Designing a minibinder against a MarR family regulator

The target is a DNA-binding transcriptional regulator of the MarR family, from Actinomycetes.

Target sequence: MESPQTTEIDPALVSAAAALRELILASENYRQVVATKLALTVSETQAVSYLYARGRMGQGDLGAAMGFNTSSTTALVDRLERNSLAERVADPSDRRRSIIQLTAGGQQVVNASREWFIHAFDEIPAGELGDVAEVLLVLAEGLRARTSTIPAEPEMVERTAPRRRR

The starting binder, 81 residues long: SEDEEEIRRITAEFERRNQELYNEAEAEGDPELMFFTIRHNIKFHSYVNDGGDDLDPDDARELKEQLIAEIEEEARRRQQQ

Predicted complex (target, then binder):
């Protein structure tokens, strides 16, 4: 009536983890290819994806989502504006903040990217797509939750490079 | 000024023609042509150097006219296929 305890590592978990690793690698390569096609940095294409997936965002929130400090975030948003992919609008509730939103050009990047990668789903039966989406969202949230527990910068790491004088 | 008015006219013409080509590409599900139009829009609106400075007005006008010619050539090539 009872199964003995099997191995301490479930083979199905090992297989699922390996599959997720392969998907991440493929996704990273896809983003690099898109960035190259558009003569954008990977960071610029990532920012467009965040703004599409989550809607318009405070500039600080966008930086935090991407793991950027304030100066890197400002430089990124400046490039997005220069490339007509995103724009700053004033936050009506706090005039010291900027809200970042996609322009029509940014939306076109999303649309073109979708036309390209949507065929990754061609081998999945249409009736299974809802379950696939649910599983992928669970995994994405799990990764975000685990990532948020990693310290952004270890305080004990040696940074002994000389500082600029006064 | 006449130079400012000409730049606005060239910009409007580029945006119209490039959007038309993008819309056709999107309707046909042609991501390569969609990326072509997006890249041209980026080039049309972006600075040439990292300092963010605009080109000299005559150079900027020539670049913009070249970009219009490129999207028109691509549109014509597509019609012949």
């Amino acid at each position: 009536m009872e199964s003995p305890q099997t191995t301490e590592i479930d083979p199905a978990l090992v297989s699922a983890a390996a599959a997720l690793r392969e998907l991440i690698l493929a996704s990273e390569n896809y983003r690099q290819v898109v960035a190259t096609k558009l003569a954008l940095t990977v960071s610029e294409t990532q920012a467009v994806s965040y703004l599409y997936a989550r809607g318009r965002m405070g500039q600080g929130d966008l930086g935090a989502a991407m793991g950027f400090n304030t100066s890197s975030t400002t430089a990124l948003v400046d490039r997005l504006e220069r490339n007509s992919l995103a724009e700053r609008v004033a936050d009506p509730s706090d005039r010291r903040r900027s809200i970042i939103q996609l322009t029509a050009g940014g939306q076109q990047v999303v649309n073109a990217s979708r036309e390209w990668f949507i065929h990754a789903f061609d081998e999945i039966p249409a009736g299974e797509l809802g379950d696939v989406a649910e599983v992928l969202l669970v995994l994405a949230e799990g990764l975000r939750a685990r990532t948020s527990t990693i310290p952004a910068e270890p305080e004990m790491v040696e940074r002994t490079a000389p500082r600029r004088r006064r | 000024s006449e130079d400012e008015e000409e730049i606005r006219r060239i910009t409007a013409e580029f945006e119209r023609r490039n959007q038309e080509l993008y819309n056709e590409a999107e309707a046909e599900g042609d991501p390569e042509l969609m990326f072509f139009t997006i890249r041209h829009n980026i080039k049309f609106h972006s600075y040439v150097n990292d300092g963010g400075d605009d080109l000299d007005p005559d150079d900027a006008r020539e670049l913009k006219e070249q970009l219009i010619a490129e999207i028109e050539e691509e549109a014509r090539r597509r019609q012949q296929q």

The site is mostly helical. It combines the target's nonpolar Val34, Leu38, Leu40, Leu85, Val109, Ala112 and Trp116 with polar residues such as Lys37, Arg82, Gln108, Asn111 and Glu115. All structures and binding effects here are computed predictions, and none is a laboratory measurement. Each mutant is made from the best binder so far, called the template, and compared with it.

Mutant 1. Gln19 to Leu and Met34 to Tyr. Gln19, in helix 1, hydrogen-bonds to the target's Gln108; Met34, in helix 2, rests on its Asn111, Ala112 and Glu115. Is this mutant predicted to be affinity-enhancing, affinity-reducing or neutral? Result: Strongly affinity-reducing. No reliable bound arrangement emerges. A rigid ring may fit poorly where flexible methionine lay, though either mutation could be responsible.

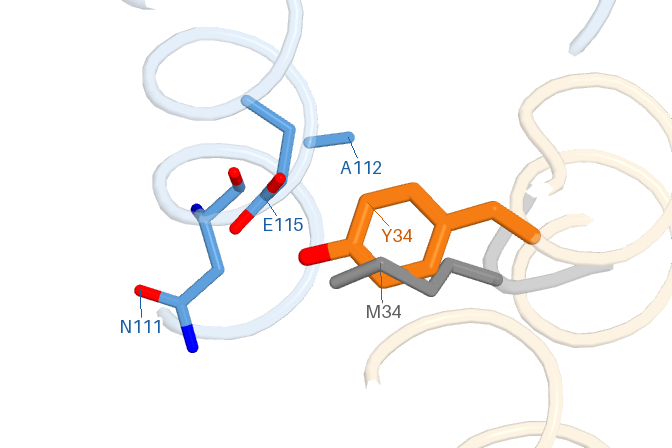
Met34 to Tyr beside Asn111, Ala112 and Glu115, with the old side chain gray, the new one orange and target residues blue. Throughout, dashed lines are the polar contacts of just the one model drawn; the text goes by what most predictions agree on, which may be fewer bonds.

Mutant 2. Gln19 to Leu again gives up the amide that bonds to target Gln108, while Gly51 to Tyr alters a helix 2 position with no lasting contact. True or false: predicted binding changes very little? Result: True, and the template stays. Leu19 only grazes Gln108, and Tyr51 finds no steady partner. The hydrogen bond seems dispensable, which casts suspicion on Tyr34 in mutant 1.

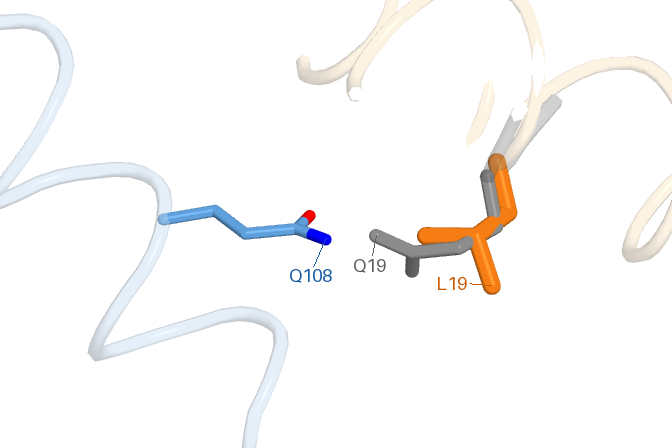
Gln19 to Leu, with target Gln108.

Mutant 3. Tyr22 to Asp and Glu26 to Lys. Both original helix 1 residues hydrogen-bond to target Asn111, and Tyr22 also lies against Gln108. Would you expect this mutant to bind more or less avidly? Result: Less avidly, by prediction. The model cannot place the binder with confidence. Losing the ring's broad surface is a plausible cause, but the charge reversal may contribute.

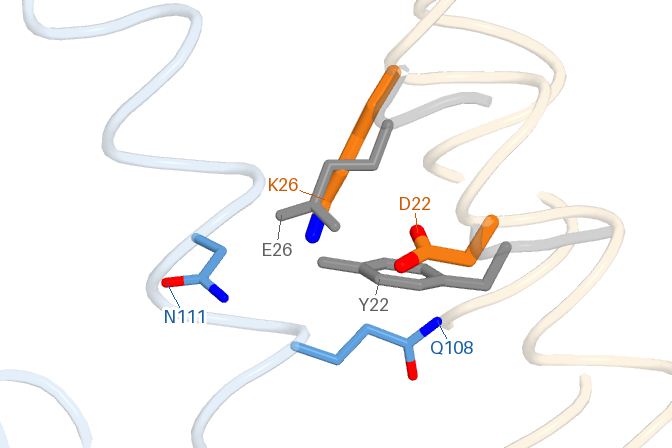
Tyr22 to Asp and Glu26 to Lys, with target Gln108 and Asn111.

Mutant 4. Pro31 to Val and His45 to Lys, both in helix 2. Pro31 touches the target's Glu115 and Trp116, and His45 its Ser84. How would you classify the predicted effect? Result: Strongly affinity-enhancing; this becomes the template. Both new residues keep the old partners. The binder's Asn49 gains hydrogen bonds to the backbone of target Glu81 and Arg82, and Tyr22 to that of Gln108, while binder residues 22, 26 and 34 release Asn111. Helix 2 may seat better, though neither mutation can be credited alone.

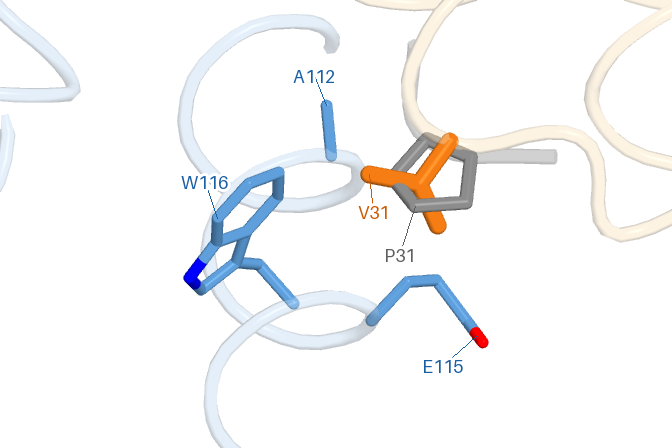
Pro31 to Val, with target Ala112, Glu115 and Trp116.

Mutant 5. Tyr22 to Phe and Glu32 to Asp. Tyr22 leans on target Gln108 and bonds to its backbone; Glu32, in helix 2, forms a salt bridge with target Lys37. True or false: modelled binding hardly changes? Result: False; it improves, and both mutations carry forward. Phe22 covers Gln108 and Asn111, while Asp32 scarcely reaches Lys37 in this model. The binder's Asn18 and Asn41 gain hydrogen bonds to Gln108, and Met34 regains Asn111. The ring apparently serves well without its hydroxyl.

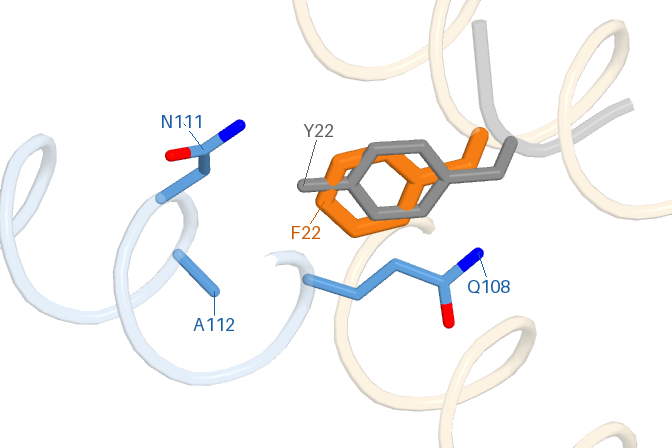
Tyr22 to Phe, with target Gln108, Asn111 and Ala112.

Mutant 6. Phe35 to Met and Ile38 to Met, in the middle of helix 2. Phe35 contacts the target's Val34, Lys37, Leu38 and Ala112; Ile38 contacts its Leu38, Gln108 and Val109. Can you tell me which way predicted avidity moves? Result: Sharply down. No trustworthy complex is found. Methionine is nonpolar too, so this patch probably demands shape as well as hydrophobicity.

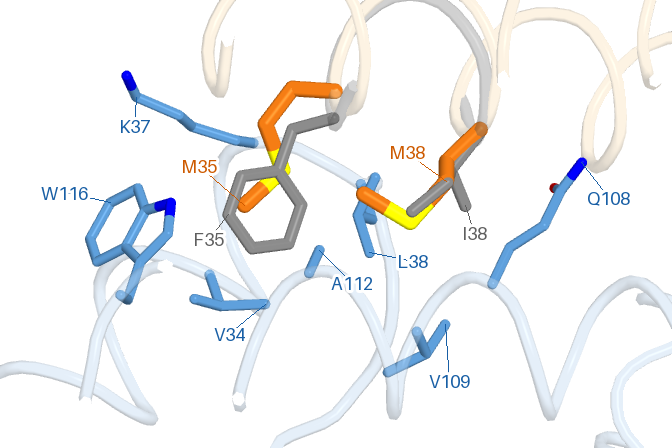
Phe35 to Met and Ile38 to Met, with target residues including Val34, Leu38, Val109 and Ala112.

Mutant 7. Arg16 to Glu and Asn18 to Gln, in helix 1. Arg16 has no stable target contact, and Asn18 hydrogen-bonds to target Gln108. Is the prediction enhancing, reducing or neutral? Result: Affinity-enhancing, giving a new template. Gln18 keeps the bond and Glu16 stays off the interface. The binder's Asn49 now lies against target Arg82 but loses a bond to Ser84, and binder Asn41 loses its bond to Gln108. These contacts do not clearly explain the gain.

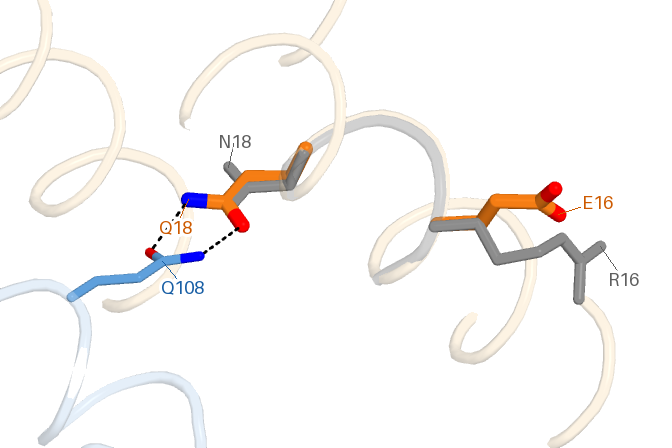
Asn18 to Gln and Arg16 to Glu, with target Gln108.

Mutant 8. Ile38 to Leu and Arg39 to Ile. Ile38 sits on the target's Leu38, Gln108 and Val109, and its neighbor Arg39 on the target's Leu38 and Ala39. True or false: computed binding stays much the same? Result: False; it deteriorates greatly. The new leucine keeps all of isoleucine's partners, but Ile39 misses target Ala39, and a salt bridge that the template's Asp32 now makes with target Lys37 disappears. Shorter reach at 39 or altered branching at 38 may be responsible.

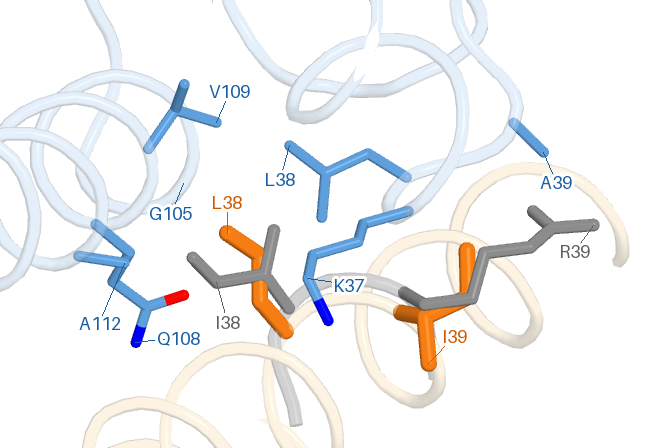
Ile38 to Leu and Arg39 to Ile, with target residues including Leu38, Ala39 and Val109.

Mutant 9. Asn41 to Arg and Asp50 to Glu, in helix 2. Asn41 just brushes target Gly105, and Asp50 forms a salt bridge with target Arg82. Should we expect more avid or less avid binding? Result: About equally avid, by prediction, so neither mutation is kept. Arg41 settles against Gly105 and Glu50 preserves the bridge, while binder Asn49 trades packing on Arg82 for a bond to Ser84. Either acid seems able to reach the arginine.

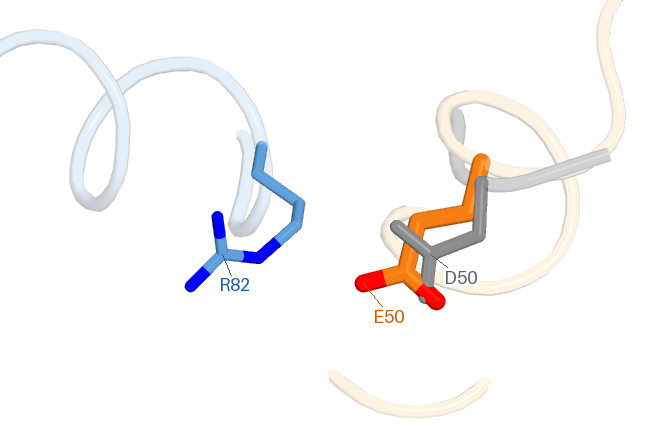
Asp50 to Glu, with target Arg82.

Mutant 10. Ile38 to Asn and Asn49 to Ala. Ile38 meets the target's Leu38, Gln108 and Val109; Asn49, late in helix 2, bonds to the backbone of its Glu81 and Arg82. Which class does the model assign? Result: Affinity-reducing. Asn38 loses Val109, and Ala49 touches Arg82 without hydrogen bonding. Burying an amide and removing backbone bonds could each cost something, despite new packing by the binder's Glu26 and Ile42.

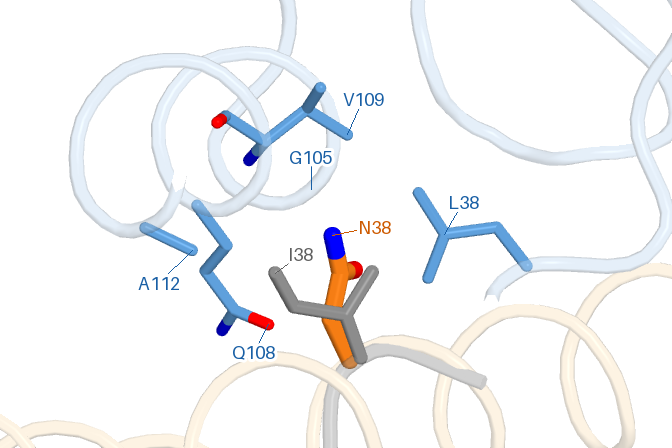
Ile38 to Asn, with target residues including Leu38, Gln108 and Val109.

Mutant 11. Glu26 to Pro and Arg39 to Lys. Glu26 sits near the like-charged target Glu115, and Arg39 lies over the target's Leu38 and Ala39. True or false: predicted binding barely moves? Result: False; it falls steeply. Lys39 keeps both partners and Pro26 has none. Binder Gln19, Phe22 and Met34 lose contact with target Gln108, Asn111 and Glu115, respectively. Proline may distort helix 1, outweighing any relief of repulsion, though lysine is not cleared.

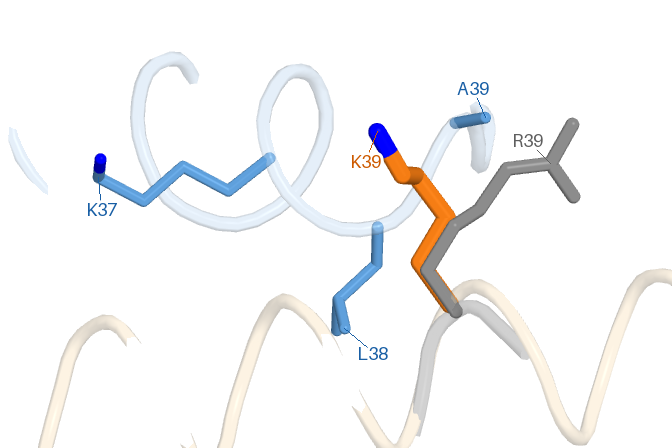
Arg39 to Lys, with target Lys37, Leu38 and Ala39.

Mutant 12. Gln19 to His and Phe35 to Pro. Gln19 bonds to target Gln108, and Phe35 spans the target's Val34, Lys37, Leu38 and Ala112. Does the model make this mutant more or less avid? Result: Less avid. His19 hardly meets Gln108, and Pro35 touches only Lys37 and Trp116, although binder Arg39 gains a bond to the Lys37 backbone. Since position 19 tolerated leucine, the missing ring or proline's strain on the helix is the likelier cause.

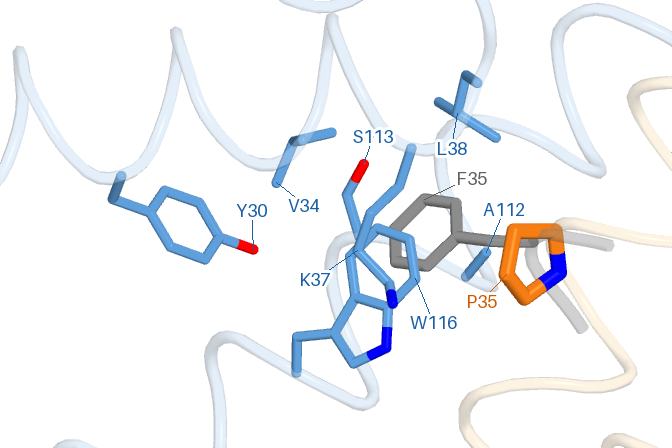
Phe35 to Pro, with target residues including Val34, Lys37, Leu38, Ala112 and Trp116.

Mutant 13. Ile42 to Val and Lys45 to Ile, in helix 2. Ile42 nestles among the target's Leu40, Asn83 and Leu85, and Lys45 lies on its Ser84. How would you class the predicted change in affinity? Result: Strongly reducing. Ile45 keeps Ser84, but Val42 retains only Asn83. Binder Arg39 also loses target Ala39, and Asn49 its bond to Glu81. Valine is probably too short to reach the leucines, though Ile45 may share the blame.

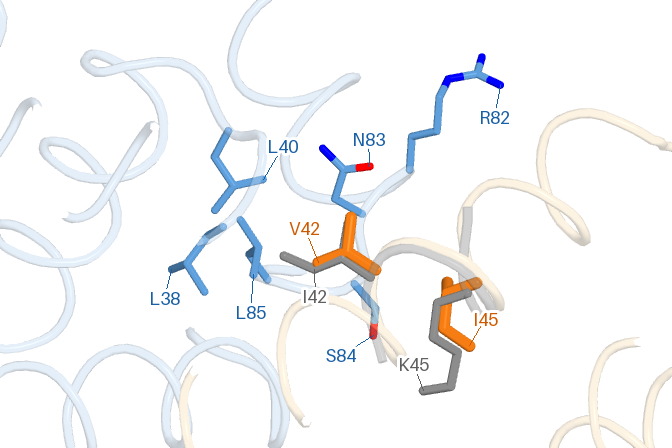
Ile42 to Val and Lys45 to Ile, with target residues including Leu40, Asn83, Ser84 and Leu85.

Mutant 14. Met34 to Trp and Asp50 to Gln. Met34 covers the target's Asn111, Ala112 and Glu115, while Asp50 pairs with its Arg82. True or false: modelled binding is nearly unchanged? Result: False; it deteriorates greatly. Trp34 keeps the same neighbors, but Gln50 touches Arg82 without a salt bridge, and binder Ser46 loses Arg82. The missing charge may matter, and so may bulk at 34, echoing mutant 1.

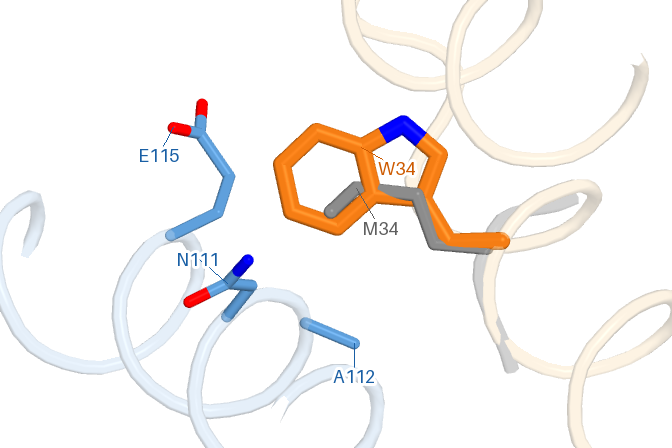
Met34 to Trp, with target Asn111, Ala112 and Glu115.

Mutant 15. Gln19 to Glu and Ile38 to Leu. Both original residues contact target Gln108, and Ile38 also meets the target's Leu38 and Val109. May I ask whether you expect greater or lesser avidity? Result: Lesser, in the prediction. Glu19 only skims Gln108, while the leucine again keeps its partners. Both mutants with leucine at 38 fare worse, hinting that isoleucine's branching fits better, although the contacts do not show why.

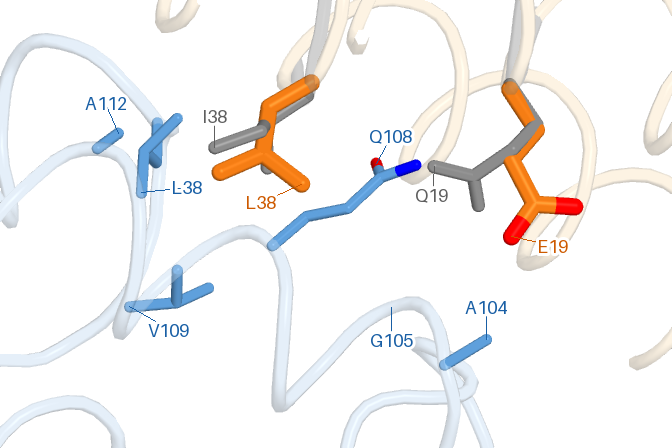
Ile38 to Leu and Gln19 to Glu, with target residues including Leu38, Gln108 and Val109.

Mutant 16. Phe35 to Gln and Asn49 to Gly. Phe35 occupies the patch around the target's Val34, Leu38 and Ala112, and Asn49 holds the backbone of its Glu81 and Arg82. Enhancing, reducing or neutral, by computation? Result: Affinity-reducing. Gln35 hydrogen-bonds to target Lys37 but abandons the nonpolar patch, and Gly49 makes no lasting contact. Binder Ile42 and Asp50 also lose packing on target Leu85 and Arg82. The new polar bond apparently cannot repay these losses.

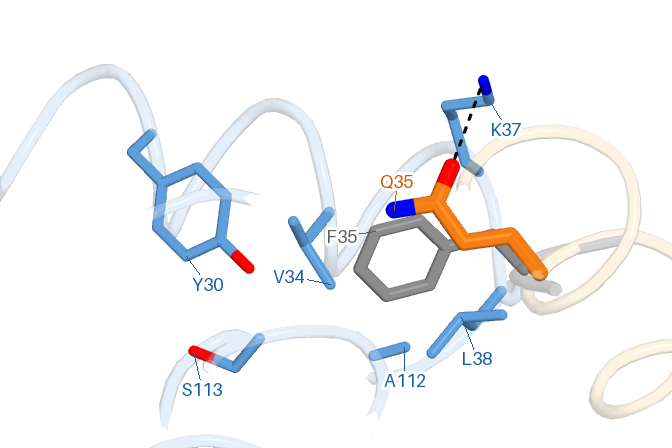
Phe35 to Gln, with target residues including Val34, Lys37, Leu38 and Ala112.

Mutant 17. Gln19 to Asp and Val31 to Glu. Gln19 bonds to target Gln108, and Val31 rests against the target's Glu115 and Trp116. True or false: predicted binding changes little? Result: True, and the template stands. Asp19 keeps the bond, while Glu31 loses Trp116 and sits by the like-charged Glu115. Perhaps water softens the repulsion at this edge of the interface.

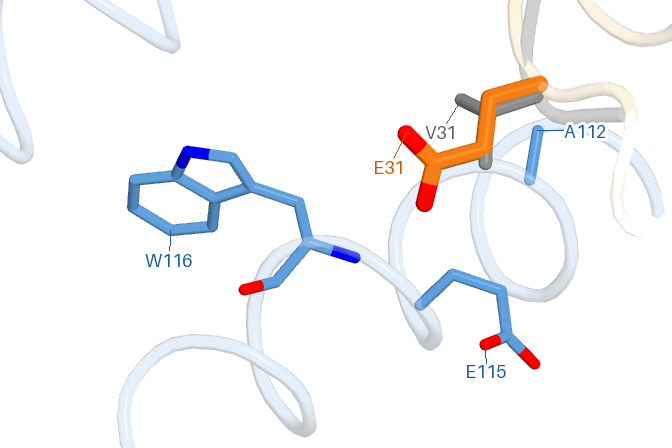
Val31 to Glu, with target Ala112, Glu115 and Trp116.

Mutant 18. Gln18 to Phe and Asp50 to Glu. Gln18 hydrogen-bonds to target Gln108, and Asp50 bridges to target Arg82. Will the modelled binding be more or less avid? Result: Far less avid. Glu50 keeps the bridge, while Phe18 lies on Gln108 without a hydrogen bond. Binder Phe22, Arg39 and Ser46 lose target Asn111, Ala39 and Arg82, respectively. Because Glu50 was tolerated in mutant 9, a ring replacing the amide at 18 is the likelier cause.

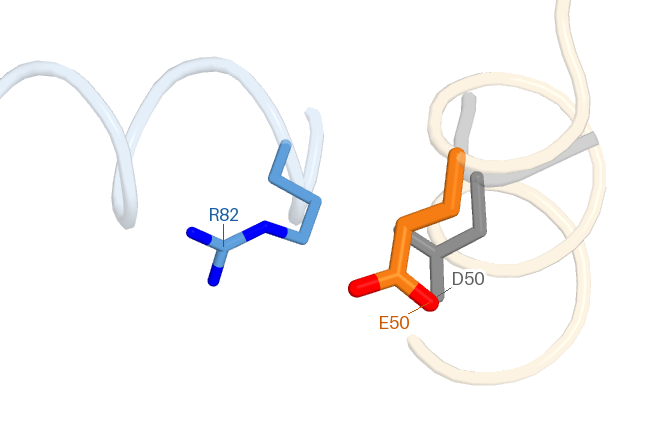
Asp50 to Glu, with target Arg82.

The best design is mutant 7, predicted to bind far better than the start, with a confidently modelled interface. It carries Arg16 to Glu, Asn18 to Gln, Tyr22 to Phe, Pro31 to Val, Glu32 to Asp and His45 to Lys.

Final sequence: SEDEEEIRRITAEFEERQQELFNEAEAEGDVDLMFFTIRHNIKFKSYVNDGGDDLDPDDARELKEQLIAEIEEEARRRQQQ

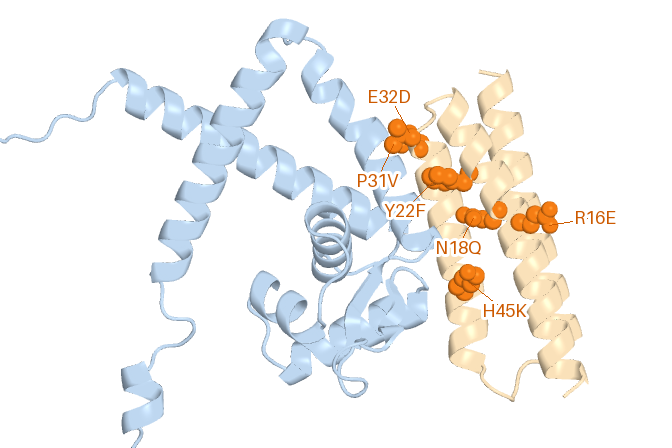
The final complex, with the target pale blue, the binder pale orange and side chains that differ from the start as orange spheres.

What does this target want? Mutations came in pairs, so each preference is an inference. The predictions favor a nonpolar core on helix 2: flexible Met34 over target Ala112, aromatic Phe35 against target Val34 and Leu38, branched Ile38 against target Leu38 and Val109, and Ile42 reaching target Leu40 and Leu85. On helix 1, they favor an amide at 18 and a ring at 22, both meeting target Gln108.

Around this core, they favor keeping the binder's Arg39 and Lys45, an acid at 32 facing target Lys37, Asn49 bonding to the backbone of target Glu81 and Arg82, and an acid at 50 facing Arg82. Binder positions 19, 31, 41 and 51 appear more forgiving. The predictions argue against large rings at 18 or 34, proline at 26 or 35, and polar, shortened or reshaped side chains at 35, 38 and 42.